# Refining an antibody Fv against a Jwalphavirus Rap1a domain protein

The starting design was an antibody Fv modelled against the Rap1a immunity protein domain-containing protein of Jwalphavirus jwalpha, lying across two helices and the loops that follow them. All structures and binding effects described here were computed, not observed experimentally.

Target sequence: MKTIIIALGLLFAANTLAAENTHKDAMQACIVQGEYASTLQQLRQKHSTMSLGVALEVIDGEFRGPKGQKKMLYATAEYVFSYGRWADHEDVSNAVLAYCIRGSNAGLKNQGTK

Starting design: VH: QVQLQESGPGLVKPSETLSLTCTVSGGSVSSSGVSWGWIRQPPGKGLEWIGSIYQGGVTLYNPSLKSRVTISVDTSKNQFSLKMNSMTAADTAVYYCAREDLLEDRNDPDRRIFVFAYWGQGTLVTVSS VL: QSALTQPPSVSGAPGQRVAISCTGSSAKVLAGSYVHWYQQLPRTAPKLLIYGSDNRLSGVPDRFSGSQSGTSASLVITGLQPEDEADYFCQSFVLPRLYHVFGTGTKVTVL

Predicted structure:
Amino acid sequence: MKTIIIALGLLFAANTLAAENTHKDAMQACIVQGEYASTLQQLRQKHSTMSLGVALEVIDGEFRGPKGQKKMLYATAEYVFSYGRWADHEDVSNAVLAYCIRGSNAGLKNQGTK
Amino acid sequence: QVQLQESGPGLVKPSETLSLTCTVSGGSVSSSGVSWGWIRQPPGKGLEWIGSIYQGGVTLYNPSLKSRVTISVDTSKNQFSLKMNSMTAADTAVYYCAREDLLEDRNDPDRRIFVFAYWGQGTLVTVSS
Amino acid sequence: QSALTQPPSVSGAPGQRVAISCTGSSAKVLAGSYVHWYQQLPRTAPKLLIYGSDNRLSGVPDRFSGSQSGTSASLVITGLQPEDEADYFCQSFVLPRLYHVFGTGTKVTVL
Repeated sequence: MKTIIIALGLLFAANTLAAENTHKDAMQACIVQGEYASTLQQLRQKHSTMSLGVALEVIDGEFRGPKGQKKMLYATAEYVFSYGRWADHEDVSNAVLAYCIRGSNAGLKNQGTK
Repeated sequence: QVQLQESGPGLVKPSETLSLTCTVSGGSVSSSGVSWGWIRQPPGKGLEWIGSIYQGGVTLYNPSLKSRVTISVDTSKNQFSLKMNSMTAADTAVYYCAREDLLEDRNDPDRRIFVFAYWGQGTLVTVSS
Repeated sequence: QSALTQPPSVSGAPGQRVAISCTGSSAKVLAGSYVHWYQQLPRTAPKLLIYGSDNRLSGVPDRFSGSQSGTSASLVITGLQPEDEADYFCQSFVLPRLYHVFGTGTKVTVL
């Protein structure tokens, strides 16, 4: 649990800061991850066969964007599957959004401190 | 060579349920690396994706339709099906079944791309009293 | 409520070049997603031409080409032929909500 959470936060910080220099771009990227997390959790609740492997397959075949943004989608998928299937999808979404924002701020702070 | 053929009623009464079946030949509905979709086109209008079913039975649906759509697979008959509840005149359209394949990206050898590469001929469904 | 907008029609004489735009309503629609292109001849099923923005399907003439930049994609037909008269649709996949969307469609007229 803690290892997955730490890795997710570090991944978001690295990818967000490397790709974007503004708070608006970082916020928009995090909103996308939160919306994806909500969608994925709702699919898990509807389909007993919805697995991390299925989620990764869809990302691989449907997503074109930069490798860093693809890594963020993978990390979000892994984080969603660390929750219980019946966790509220808005709570999962808000947790992803919060971790994404915290990771972005931590990355900016770490680069700015001595 | 994979071929897809839609079958089902051409006429549905308002409020009733549409049931369509797509029969797959020259391949298996259980093939890995593919998904199976339904797309419709009202007469004289554009294409609208209804939904798709991936391996393992996971479905994705058009958000505007998802409350009344179900897509399923019957592996014993090599078929997949569309059920759409509460039909109205606005649902009159040609209904296509299609298969998404993973095709090679010539610009990045590590990528495969899902795309609707195979389509059925389409079947007209009219919603009328 | 299509998220992909195309011009309703374009036209050209035989031998000319025409271009069809496909524009996403937001960065989420095109900037992170592949764009595919389909040709639909009258009363027939759509036929895949271009996938993954610029990959031509085997058997499609090389006068068809695709490109994508930002929130916009383009299909170009050079050396326009009478048989190219058809409707053309772009199509993409929308993250984060995981659904497919087709463009509004463009009628190509030859002459």

Binder residues carry the prefix H: (heavy chain) or L: (light chain), and unprefixed residues belong to the target. Numbering is sequential along each chain and follows no antibody scheme.

CDR-H2 sat against Leu43, Val54, Val58 and the loop bearing His47, Thr49 and Met50. CDR-H3 met the helix end around Gly61 and Glu62, while CDR-L1 followed the target onward to Phe63 and Arg64. CDR-L3 reached from this region to Glu35, Tyr36 and Thr39 on the other helix.

## 1. L:S33T and L:S53K

Together, L:S33T in CDR-L1 and L:S53K in CDR-L2 were predicted to destabilize the complex. Both serines had grazed Arg64, and L:Ser33 also Glu62. The variant could not be placed reliably. A lysine beside Arg64 might have been repelled, but the two substitutions were not tested separately. The starting design remained the current lead.

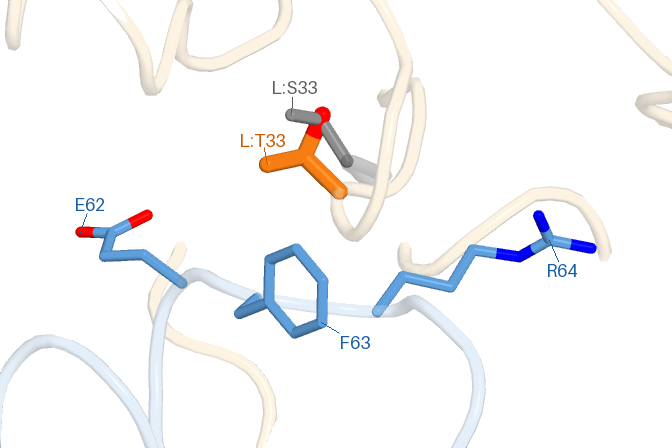
L:S33T overlaid on the earlier pose, with the old side chain gray, the new one orange, and target Glu62, Phe63 and Arg64 blue. In every panel, a dashed line is a polar contact in that particular model; the text follows the consensus of the predictions, so the two can differ.

## 2. H:R111T and H:I113V

The CDR-H3 pair H:R111T and H:I113V was inferior by the score and was dropped. H:Arg111 had hydrogen-bonded to the backbone of Arg64 and Gly65, despite lying near the like-charged Lys70, while H:Ile113 had only brushed Gly61. No dependable pose emerged. Threonine was probably too short to keep those bonds, though the valine may also have contributed.

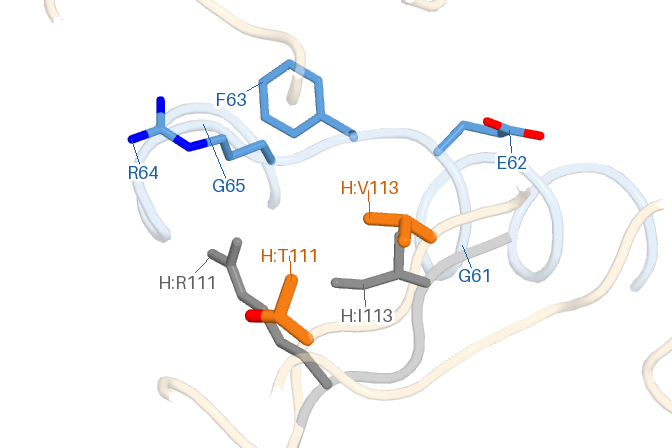
H:R111T and H:I113V overlaid on the earlier pose, beside target Gly61 through Gly65.

## 3. H:F114D

H:F114D, also in CDR-H3, was predicted to destabilize the complex and was discarded. H:Phe114 had rested against Glu57, Gly61 and Glu62, with a main-chain hydrogen bond to Gly61. The variant's placement was uncertain, but trading a broad ring for a negative charge near two glutamates plausibly cost packing and added repulsion.

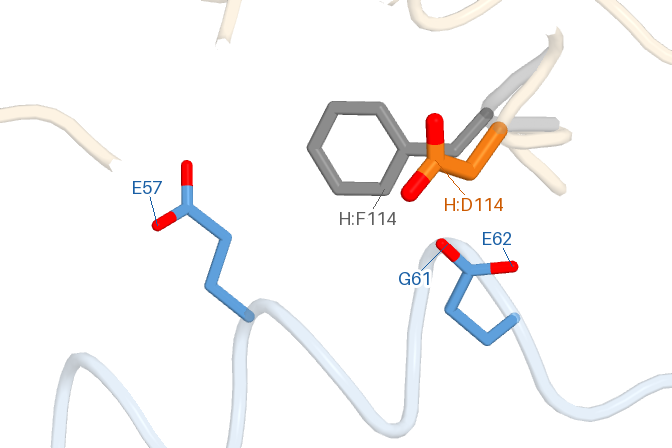
H:F114D superposed on the earlier pose, with target Glu57, Gly61 and Glu62.

## 4. L:F93H

In CDR-L3, L:F93H was inferior to the current lead by the score. L:Phe93 had lain against Val58 and Glu62, whereas the histidine variant gave no trustworthy pose. A smaller, more polar ring may have been a poorer match for the valine and the aliphatic part of the glutamate.

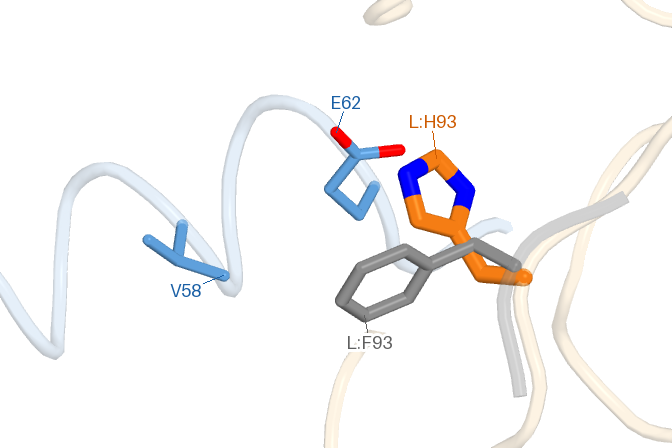
L:F93H overlaid on the earlier pose, next to target Val58 and Glu62.

## 5. H:F114V

H:F114V was predicted to destabilize the complex, leaving the current lead unchanged. Its contacts could not be assigned reliably. Because neutral valine also fell short, charge alone seemed unlikely to explain the aspartate result. Both substitutions removed the aromatic surface that had covered Gly61 and its acidic neighbours.

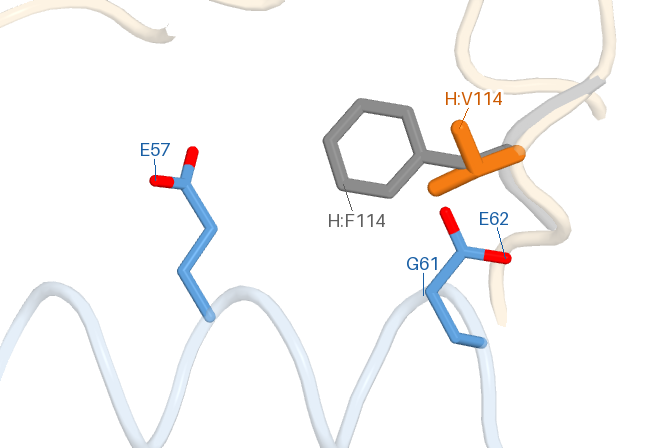
H:F114V superposed on the earlier pose, near target Glu57, Gly61 and Glu62.

## 6. L:H100K

The CDR-L3 substitution L:H100K was predicted to stabilize the complex, and this variant became the current lead. The histidine had scarcely reached Glu62, but the lysine formed a salt bridge with it. Greater reach and a positive charge probably suited this carboxylate, which had the binder's own H:Glu100 nearby. CDR-L1 also engaged further: L:Gly32 and L:Tyr34 gained main-chain hydrogen bonds to Gly65 and Glu62, respectively, and L:Tyr34 settled against Gly61.

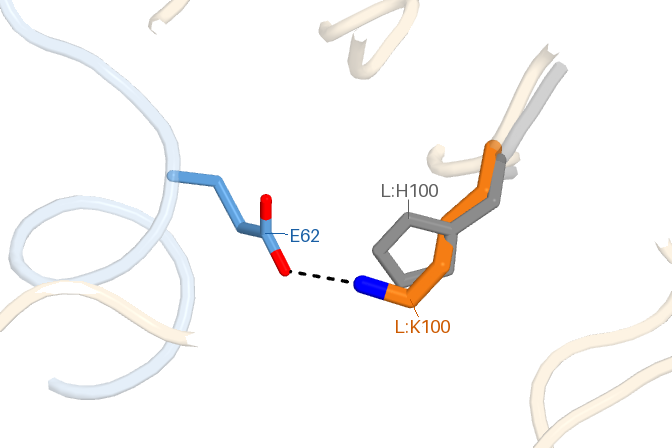
L:H100K beside target Glu62.

## 7. H:R112I

H:R112I in CDR-H3 was far inferior by the score and was not kept. The arginine had only skimmed Asp60 and Gly61, and the variant had no reliable pose. Such light contacts did not explain so large a loss, although a positive charge may have complemented this acidic stretch or supported the loop's shape.

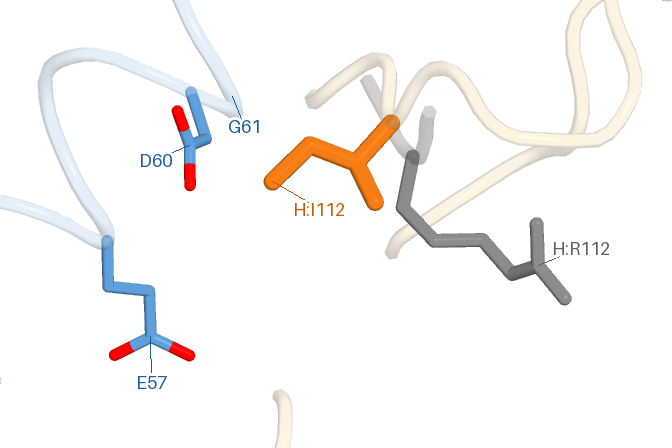
H:R112I overlaid on the earlier pose, with target Glu57, Asp60 and Gly61.

## 8. H:I113F

One position along, H:I113F was predicted to destabilize the complex severely and was set aside. The isoleucine had made only marginal contact with Gly61, and the phenylalanine's placement was uncertain. Direct contacts offered little explanation; perhaps the loop could not accommodate a differently shaped side chain.

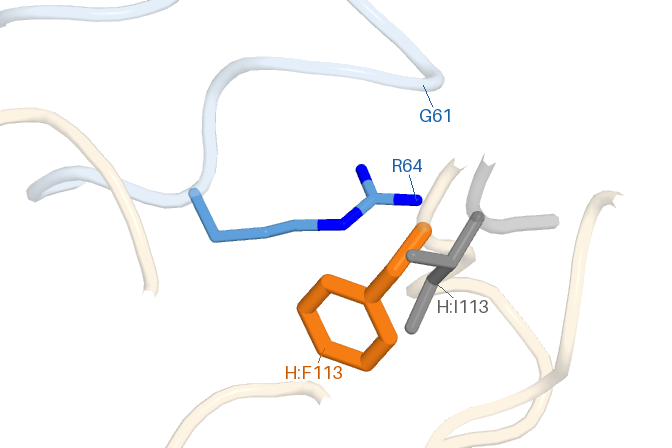
H:I113F with target Gly61 and Arg64.

## 9. L:F93M

By the score, L:F93M was inferior to the current lead. The phenylalanine's packing against Val58 and Glu62 gave way to an unresolved binding mode. Methionine is nonpolar but flexible, so together with the histidine result this suggested that the site favored the particular shape and chemistry of a phenyl ring.

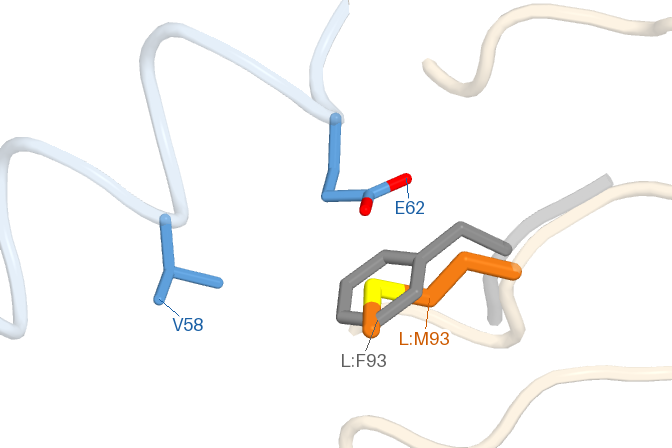
L:F93M next to target Val58 and Glu62.

## 10. L:S33E

L:S33E in CDR-L1 was superior by the score and joined L:H100K in the current lead. The serine had lightly touched Glu62, Phe63 and Arg64, whereas the glutamate packed against Phe63. Meanwhile, contact with Tyr36 passed from L:Leu98 to L:Leu95. No salt bridge to Arg64 appeared, so the benefit may have come more from side-chain length than from charge.

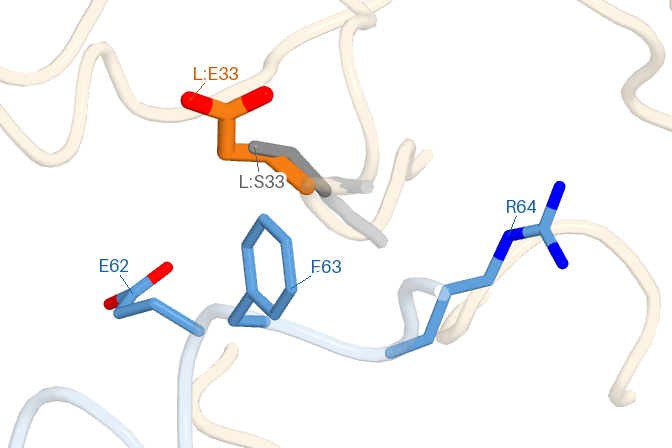
L:S33E with target Glu62, Phe63 and Arg64.

## 11. H:V58I and L:P96A

Combining H:V58I in CDR-H2 with L:P96A in CDR-L3 was predicted to stabilize the complex, and both were carried forward. In the current lead, H:Val58 had contacted Leu43, His47 and Met50; the isoleucine met His47, Thr49, Met50 and Val54. L:Ala96 exchanged the proline's contacts with Val32 and Tyr36 for Glu35, keeping the backbone hydrogen bond to Thr39. Fuller packing around Met50 or a less constrained CDR-L3 could have helped, but neither substitution could be credited alone.

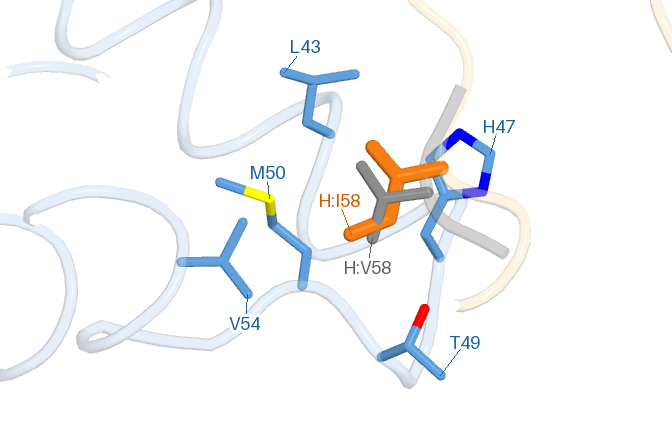
H:V58I among target Leu43, His47, Thr49, Met50 and Val54.

## 12. L:S53F

With L:S53F in CDR-L2, the design was superior by the score and took over as the current lead. The serine had hardly reached Arg64, while the phenylalanine lay against it. Aromatic rings pair well with arginine's flat, cationic end and its aliphatic stem, which probably accounted for the gain.

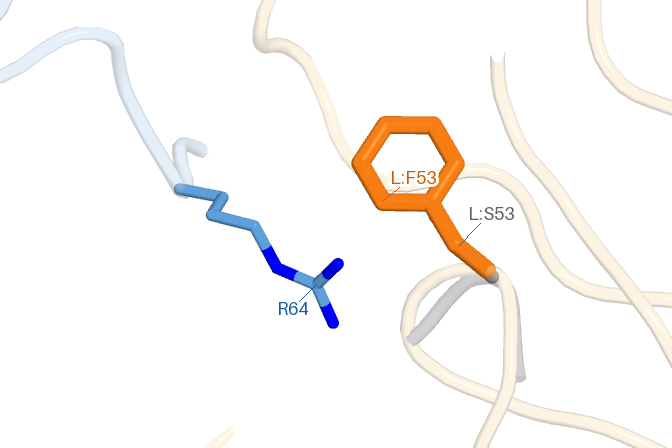
L:S53F beside target Arg64.

## 13. H:L102S

H:L102S in CDR-H3 was predicted to stabilize the complex and was retained. Neither leucine nor serine made persistent contact with the target, so direct interactions did not explain the result. H:Phe114 did regain its packing against Glu57, hinting at an indirect adjustment of the loop.

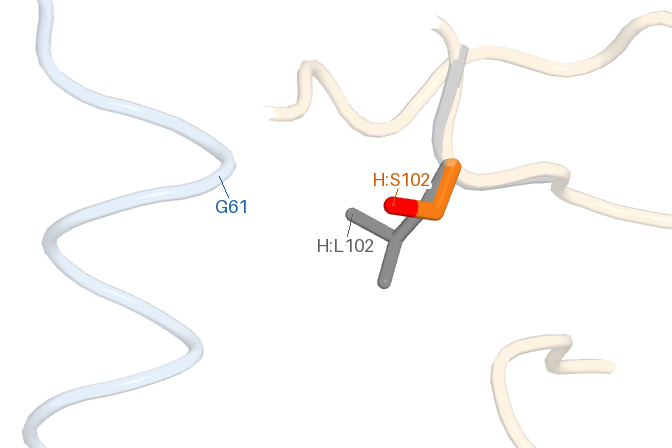
H:L102S shown with target Gly61.

## 14. H:L60P

The CDR-H2 substitution H:L60P was far inferior by the score and was rejected. The leucine had leaned on Leu43; with proline, the binder shifted and this position met Asn94 instead. Proline restricts the backbone and lacks an amide hydrogen, so it may have distorted the segment through which neighbouring H:Thr59 bonded to His47.

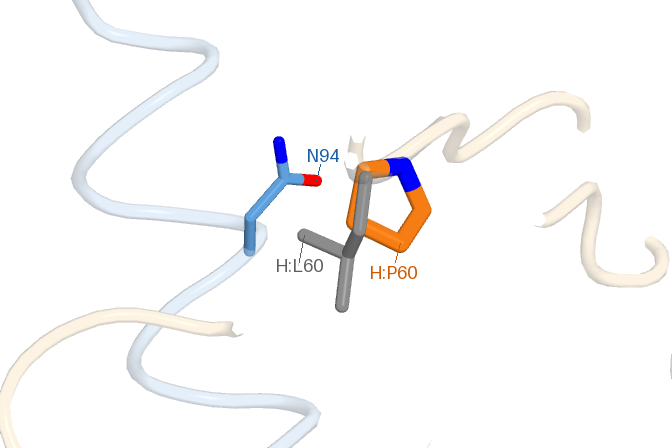
H:L60P near target Asn94, with the old binder overlaid on the new pose.

## 15. H:G57S

Also in CDR-H2, H:G57S was roughly equivalent by the score, so the current lead stood. The glycine had just brushed His47, whereas the serine made a backbone hydrogen bond to it and a further hydrogen bond to Thr49. However, the bonds from H:Gly56 to Thr49 and from L:Gln68 to Arg64 disappeared. Gains and losses apparently cancelled.

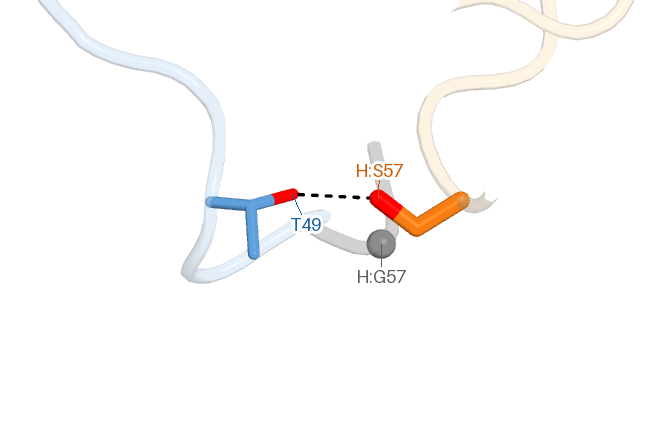
H:G57S beside target Thr49.

## 16. L:F93Y

L:F93Y was predicted to destabilize the complex greatly and was not adopted. The phenylalanine had still been seated on Val58 and Glu62, but the tyrosine variant could not be positioned with confidence. The only addition was a hydroxyl, which may have lacked room or a hydrogen-bonding partner.

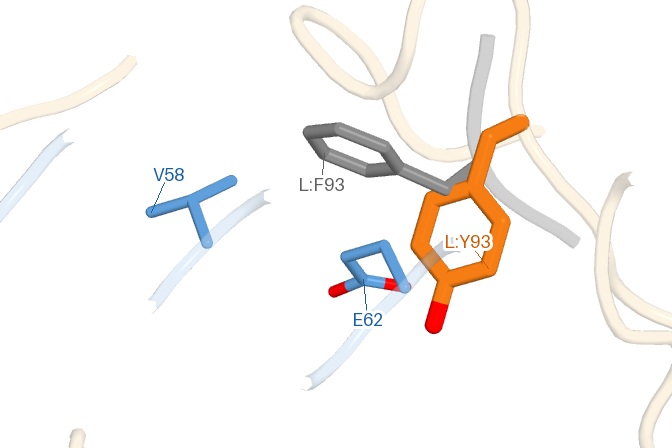
L:F93Y superposed on the earlier pose, with target Val58 and Glu62.

## The final design and what the target favors

The best design came from trial 13 and carried H:V58I, H:L102S, L:S33E, L:S53F, L:P96A and L:H100K. It was far superior to the start by the score, and its interface was predicted with confidence.

Final design: VH: QVQLQESGPGLVKPSETLSLTCTVSGGSVSSSGVSWGWIRQPPGKGLEWIGSIYQGGITLYNPSLKSRVTISVDTSKNQFSLKMNSMTAADTAVYYCAREDSLEDRNDPDRRIFVFAYWGQGTLVTVSS VL: QSALTQPPSVSGAPGQRVAISCTGSSAKVLAGEYVHWYQQLPRTAPKLLIYGFDNRLSGVPDRFSGSQSGTSASLVITGLQPEDEADYFCQSFVLARLYKVFGTGTKVTVL

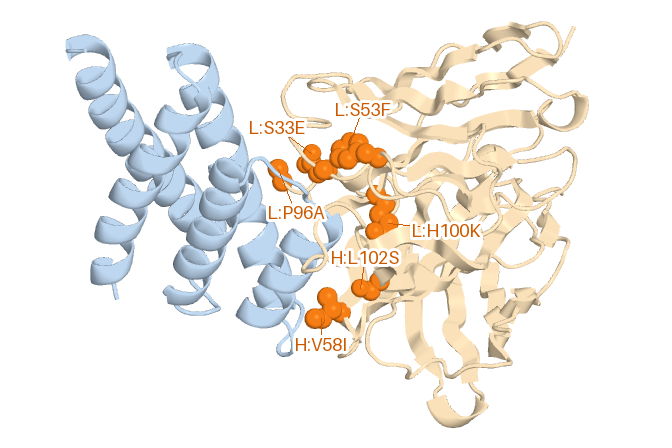
The whole final complex, with the target pale blue, the binder pale orange and side chains that differ from the start as orange spheres.

The predictions favored a binder centred on the target's Glu57 to Arg64 stretch. That meant phenyl rings at H:Phe114 over Gly61 and at L:Phe93 against Val58, a long cation at L:Lys100 for Glu62, a side chain long enough to reach Phe63 at L:Glu33, and an aromatic at L:Phe53 for Arg64. Main-chain bonds from L:Gly32 and L:Tyr34 lined the same stretch.

At the second patch, the favored model placed aliphatic H:Ile58 and H:Leu60 around Leu43 and Met50, with H:Thr59 bonded to His47. The isoleucine was tested only together with L:Ala96, which sat by Tyr36 and Thr39. Away from direct contact, small, polar H:Ser102 was preferred to leucine.

The predictions argued against replacing L:Phe93, even with tyrosine, or shrinking H:Phe114. They also strongly disfavored proline in place of H:Leu60, isoleucine for H:Arg112 and phenylalanine for H:Ile113, although those last two positions made little contact with the target.